# Fitting a minibinder to the loops of an MIP18-like protein

How does a small helical protein grip a surface rich in prolines and phenylalanines? Their rings offer nonpolar contact but no conventional side-chain hydrogen bonds, so a binder must find polar partners in the exposed backbone and in nearby lysine and asparagine side chains. This is the problem posed by the target, an MIP18 family-like domain-containing protein from unclassified Candidatus Omnitrophota.

Target sequence: MALTEQQVMDALKPIEDPELHLGIVDLGLIYGADINPQPEGDDVKLTMTFTSPFCPYGPQLKASVQRTIAAIPGVKNAVVNIVFTPPWDPHTMASEDCKLALGLGWDEDTPEGGTEIERER

Starting minibinder, 66 residues: SNPRYRDRVERMLAFARRQLGDTPAYREFRRAFRSYAEVADNEEEFEEIYAVYAAILLALIREANQ

Modelled complex:
């Protein structure tokens, strides 16, 4: 059975940003995963970013992500490429739970700015 | 950690030092650029990192000249 992007994302969900203590998948730091099936196992190239180019923990987070992908059954090789383009934007990239945890755009983020419109479900 | 990229990193840092001086902005730029360039695993990744830090450096220089 071929490895899927969703399986890669599922493996990464427990990994947290070391400063924010929020999941890197939920933060929107994973920009994509390219999986290339090979006879001896899959090659996985993950593209990811960090909360800023000045984040001091980015290199070690990259190493953690690489080790996690490399440990998925069937993965032969895992490469994690860091990008900073487009810049990470939590307003558009983070889950609603992460935005709440970050203090972004809800009813307590601006005393004057009012309440962020919550999505009806 | 690829020695082939070291000369390019050091040339940008030398230019950054001349433009910004030994300031907190320069030192933070140096720390960040070195740390990400050191862990680049291939030329594509290195060039992405290099291009971003070049753009950041130009922005820092503009800010310093205001």

The binder's second and third helices, with the loop between them, face target loop residues including P53, F54 and F84, along with K62 on a helix and N81 and I82 on a strand. Each mutant is made from the best design so far, the incumbent, and compared with it. All structures and outcomes here are computational estimates, and none has been measured.

## 1. Y53I

Can isoleucine stand in for a tyrosine on the binder's third helix? Y53I comes out far behind in the prediction. The tyrosine rests against target P53 and hydrogen bonds to its backbone, whereas the mutant cannot be placed reliably on the target. Isoleucine lacks both the ring and the hydroxyl, and either loss could matter.

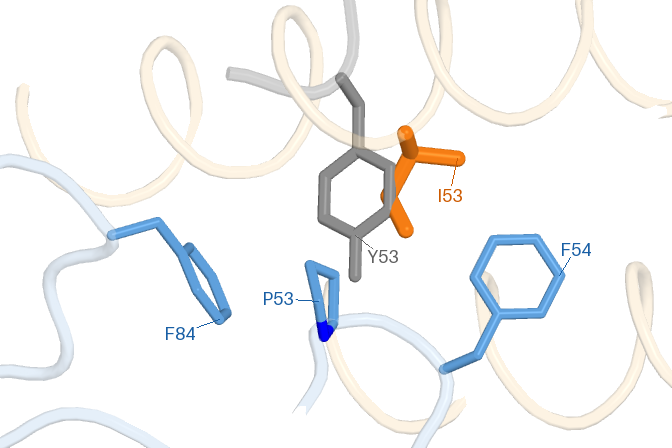
Y53I, with the old side chain in gray, the new one in orange, and target P53, F54 and F84 in blue. These views use one predicted model apiece and draw its polar contacts as dashes; only those that persist from model to model count as bonds in the text.

## 2. E48V

What happens when a glutamate on the same helix becomes valine? The prediction puts E48V far behind the incumbent. E48 lies against target V83, so a nonpolar replacement seems reasonable, yet no convincing complex forms in the model. Valine branches close to the backbone, which may fit this spot poorly or weaken the helix.

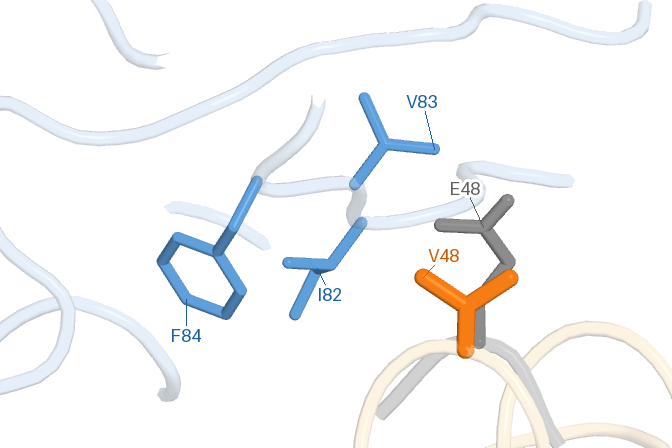
E48V beside target I82, V83 and F84.

## 3. E45W

How does tryptophan fare near the start of the third helix? E45W falls far behind in the prediction. The glutamate forms a salt bridge with target K62, leans on N81 and hydrogen bonds to the backbone of I82. A bulky, neutral ring is unlikely to reproduce that network, and the mutant's placement is uncertain.

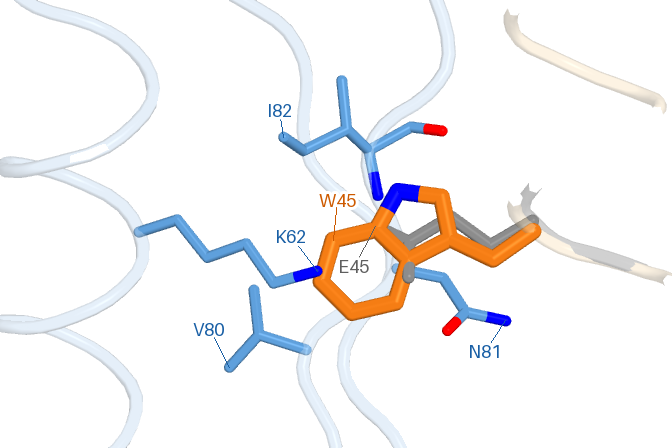
E45W laid onto the earlier design's pose, with target K62, V80, N81 and I82.

## 4. A40E

Does glutamate suit the binder's connecting loop better than alanine? A40E lands far behind in the prediction. A40 only grazes target K62, and although an acid might pair with that lysine, the mutant has no dependable bound arrangement. Crowding, or repulsion from the binder's own D41 and E45, is a possible cause.

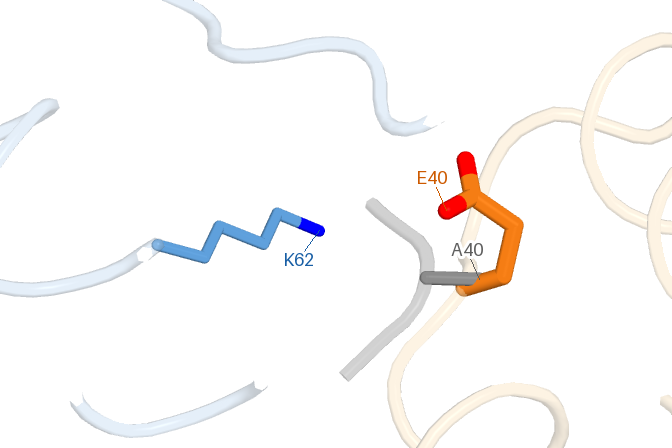
A40E near target K62.

## 5. E45P

What if binder position 45 takes proline? E45P comes out far behind, with no trustworthy predicted complex. Like tryptophan, proline removes the carboxylate that pairs with target K62. It may also disturb the helix, but the missing glutamate is the simplest explanation covering both mutants.

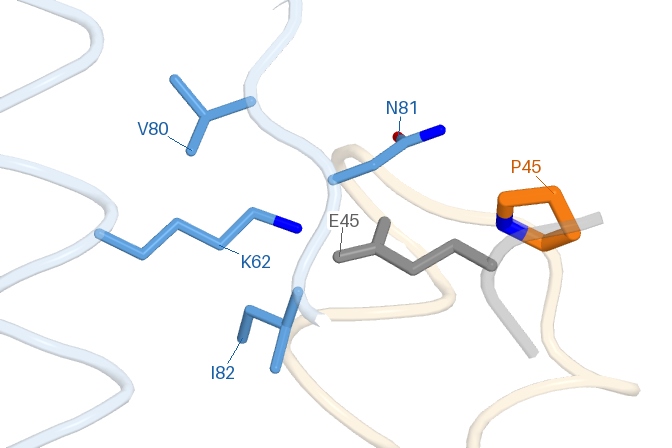
E45P laid onto the earlier design's pose, with target K62, V80, N81 and I82.

## 6. Y36L

Can leucine replace the tyrosine at position 36 of the second helix? Y36L comes out behind in the prediction. Leucine keeps the tyrosine's contacts with target F50, I82 and F84, but loses those with G58 and P59, as well as the hydrogen bonds to the backbone of C55 and G58. Nonpolar bulk apparently does only part of the job.

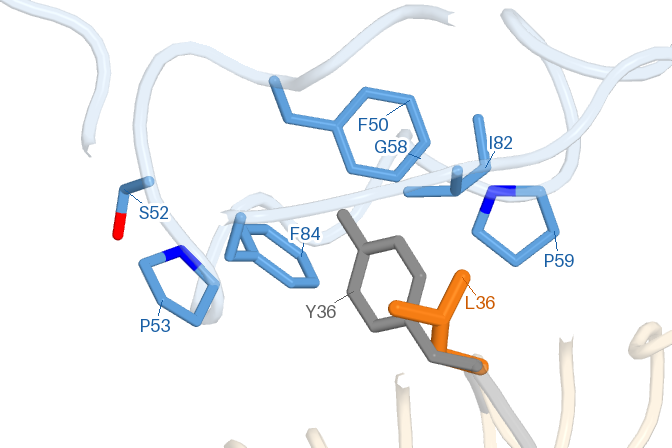
Y36L among target residues including F50, G58, P59, I82 and F84.

## 7. D41L

How does the connecting loop respond when aspartate becomes leucine? The prediction leaves D41L far behind. D41 makes a salt bridge with target K62, which leucine cannot do, and the mutant finds no settled position. The lysine appears to favor having both D41 and E45 nearby, though aspartate may also help shape the loop.

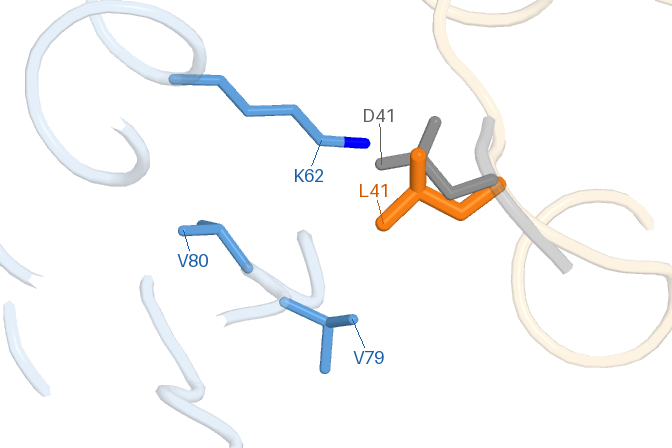
D41L with target K62, V79 and V80.

## 8. R18E

Does reversing a charge on the first helix matter? R18E comes out ahead in the prediction and becomes the incumbent. Neither arginine nor glutamate here touches the target consistently, so the contacts do not explain the gain. An effect on the binder's own fold or overall charge is possible.

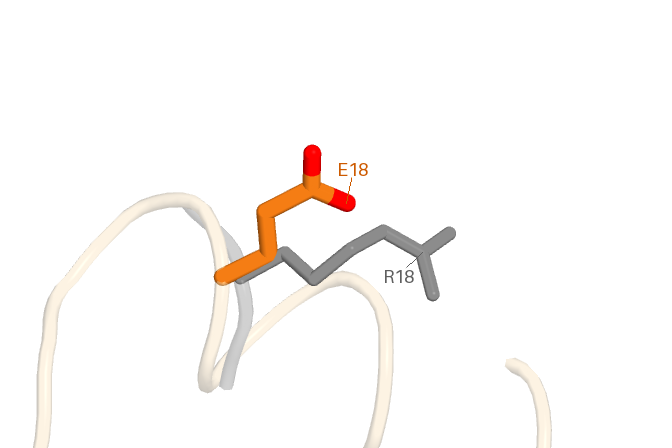
R18E, with no target residue close enough to be drawn.

## 9. V52A

What follows from trimming a third-helix valine to alanine? V52A moves ahead in the prediction and is carried forward with R18E. Alanine still meets target F84, and the binder's neighboring Y53 now reaches that ring too. The smaller side chain probably lets the helix settle more snugly, and alanine also favors helical structure.

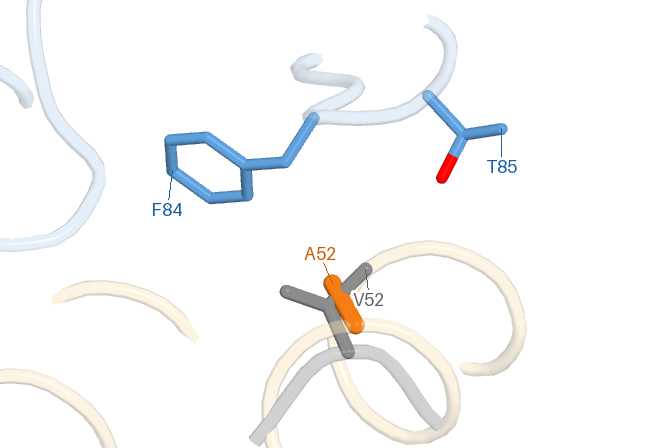
V52A next to target F84 and T85.

## 10. I56L

Are isoleucine and leucine interchangeable one turn farther along? I56L comes out far behind in the prediction. Both isomers touch target P53 and F54, but with leucine, binder Y53 loses its contact with target F84. Moving the branch point may shift the packing enough to affect a neighbor.

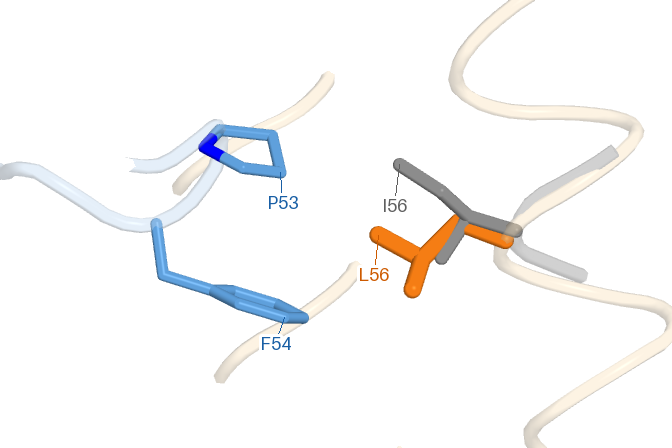
I56L against target P53 and F54.

## 11. V39L

What does an extra carbon do at the end of the second helix? V39L drops far behind in the prediction. Leucine retains the contact with target P59 and the backbone hydrogen bond to K62, and adds packing against that lysine. Elsewhere, binder R31 parts from target P56, and binder Y36 from target I82. The longer side chain may be wedging the helix away.

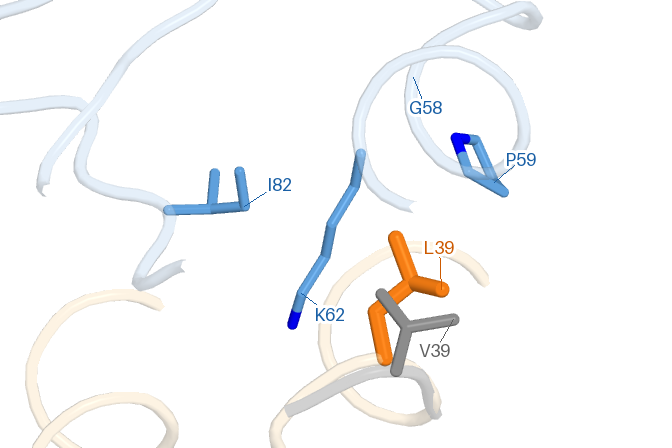
V39L with target G58, P59, K62 and I82.

## 12. Y36H

Would histidine, with its polar aromatic ring, serve at binder position 36? Y36H finishes far behind in the prediction, without a credible bound structure. Histidine is shorter and less hydrophobic than tyrosine. Taken with Y36L, this suggests that the site needs both packing against target F50, I82 and F84 and a polar group that reaches the backbone at C55 and G58.

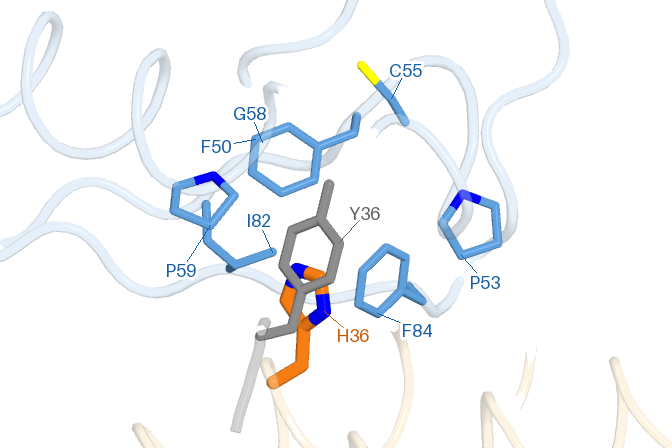
Y36H among target residues including F50, C55, G58, I82 and F84.

## 13. E28I

How does isoleucine compare with glutamate earlier in the second helix? The prediction places E28I far behind. Both side chains lie against target F54, so the contacts offer no clear reason. A nonpolar neighbor on the target does not guarantee that a nonpolar substitution helps.

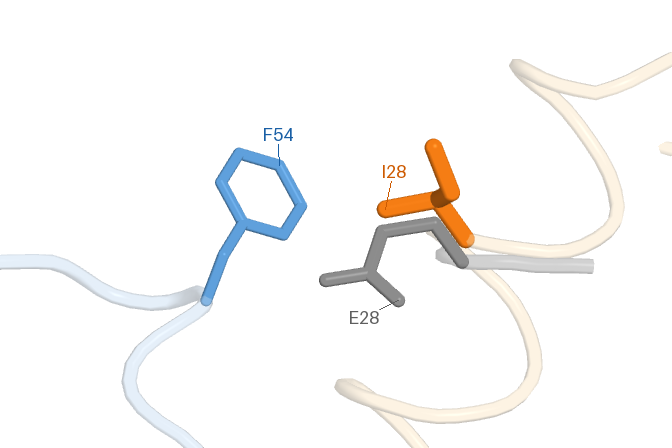
E28I beside target F54.

## 14. E28Y

And what about tyrosine at that position? E28Y also comes out far behind in the prediction. Aromatic rings can stack, but this one only brushes target F54. Both substitutions here remove a negative charge, so the glutamate may contribute electrostatically, perhaps by steadying the binder's nearby R31.

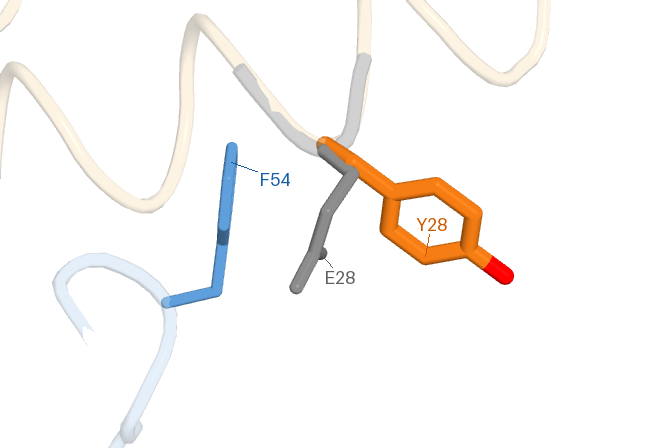
E28Y beside target F54.

## 15. A52F

What does phenylalanine do at binder position 52? A52F ends up far behind in the prediction. Alanine fits against target F84, while the mutant yields no well-defined complex. With alanine favored over both valine and phenylalanine, the likely reading is that there is little room here.

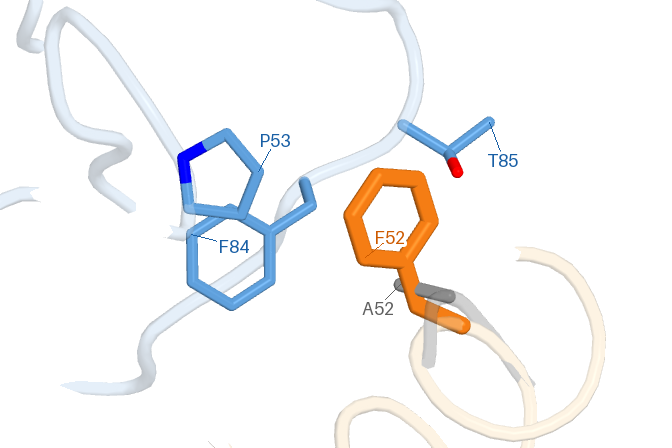
A52F with target P53, F84 and T85.

## 16. E48S

How does serine fare at binder position 48? E48S comes out ahead in the prediction, joining R18E and V52A in the incumbent. Where glutamate rests on target V83, serine only skims I82 and V83, so added contact does not account for the gain. Given the earlier valine result, a small, unbranched polar residue may simply be easier to accommodate.

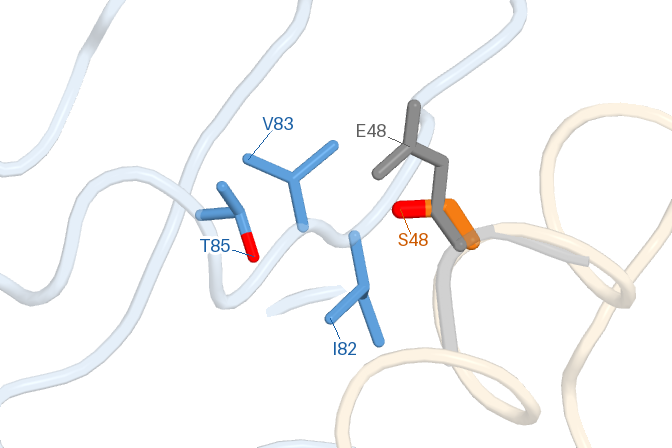
E48S near target I82, V83 and T85.

## 17. E45S

Does the same substitution suit binder position 45? E45S falls far behind in the prediction. Serine hydrogen bonds to target K62, but gives up the salt bridge and the contacts with N81 and I82. Binder S48 gains a hydrogen bond to the I82 backbone, yet binder Y36 and N42 lose theirs to target G58 and N81, respectively, and binder I56 leaves target F54. The glutamate seems to help align the whole interface.

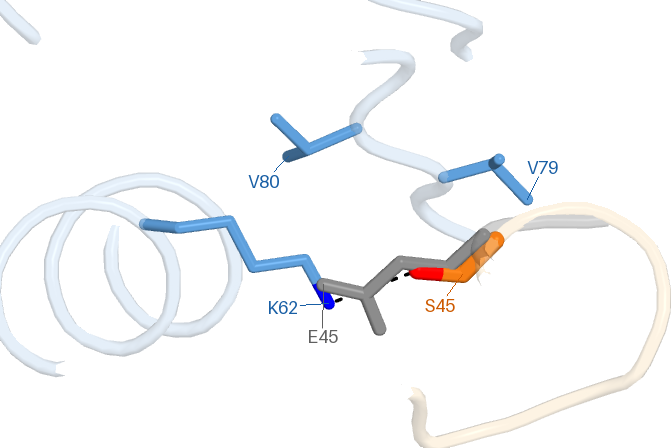
E45S, with the old binder laid onto the new pose, near target K62, V79 and V80.

## 18. R31K

Can lysine take over from arginine on the second helix? R31K comes out behind in the prediction. Arginine hydrogen bonds to the backbone of target F54 and lies along P56, whereas lysine makes no lasting contact. Since the charge is unchanged, arginine's reach and flat guanidinium group are the likely assets.

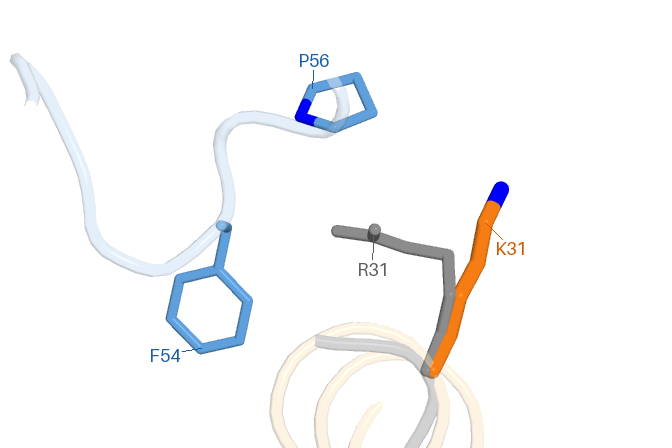
R31K with target F54 and P56.

## What this target wants from a binder

The best design overall is R18E+E48S+V52A, which comes out far ahead of the start in the prediction and has a confidently modelled interface.

Its sequence: SNPRYRDRVERMLAFAREQLGDTPAYREFRRAFRSYAEVADNEEEFESIYAAYAAILLALIREANQ

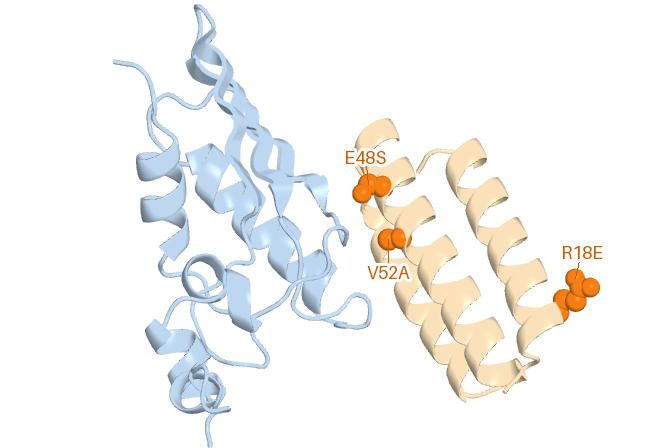
The whole final complex, with the target in pale blue, the binder in pale orange, and side chains that differ from the start as orange spheres.

The predictions favor side chains that pack against the target's rings while also hydrogen bonding to its backbone. Binder Y36 does this amid target F50, P59 and F84, bonding to C55 and G58. Binder Y53 does it at target P53, and binder R31 at target F54 and P56. Around target K62, the preference is for the acidic binder residues D41 and E45. Binder N42 and E44 add polar contacts with target N81 and K45, and binder A32 touches target F54, though no mutant tests these positions.

Elsewhere on the binder, the predictions favor a close match of size and shape: alanine at 40 and 52, serine at 48, valine at 39 and isoleucine at 56. Glutamate is preferred at 28 and, away from the interface, at 18, for reasons the contacts leave open.

They disfavor extra bulk at 39, 40 or 52, loss of the acids at 28, 41 or 45, and replacement of Y36 or Y53 by residues that offer only part of tyrosine's chemistry. Even conservative substitutions such as I56L and R31K are predicted to weaken the design.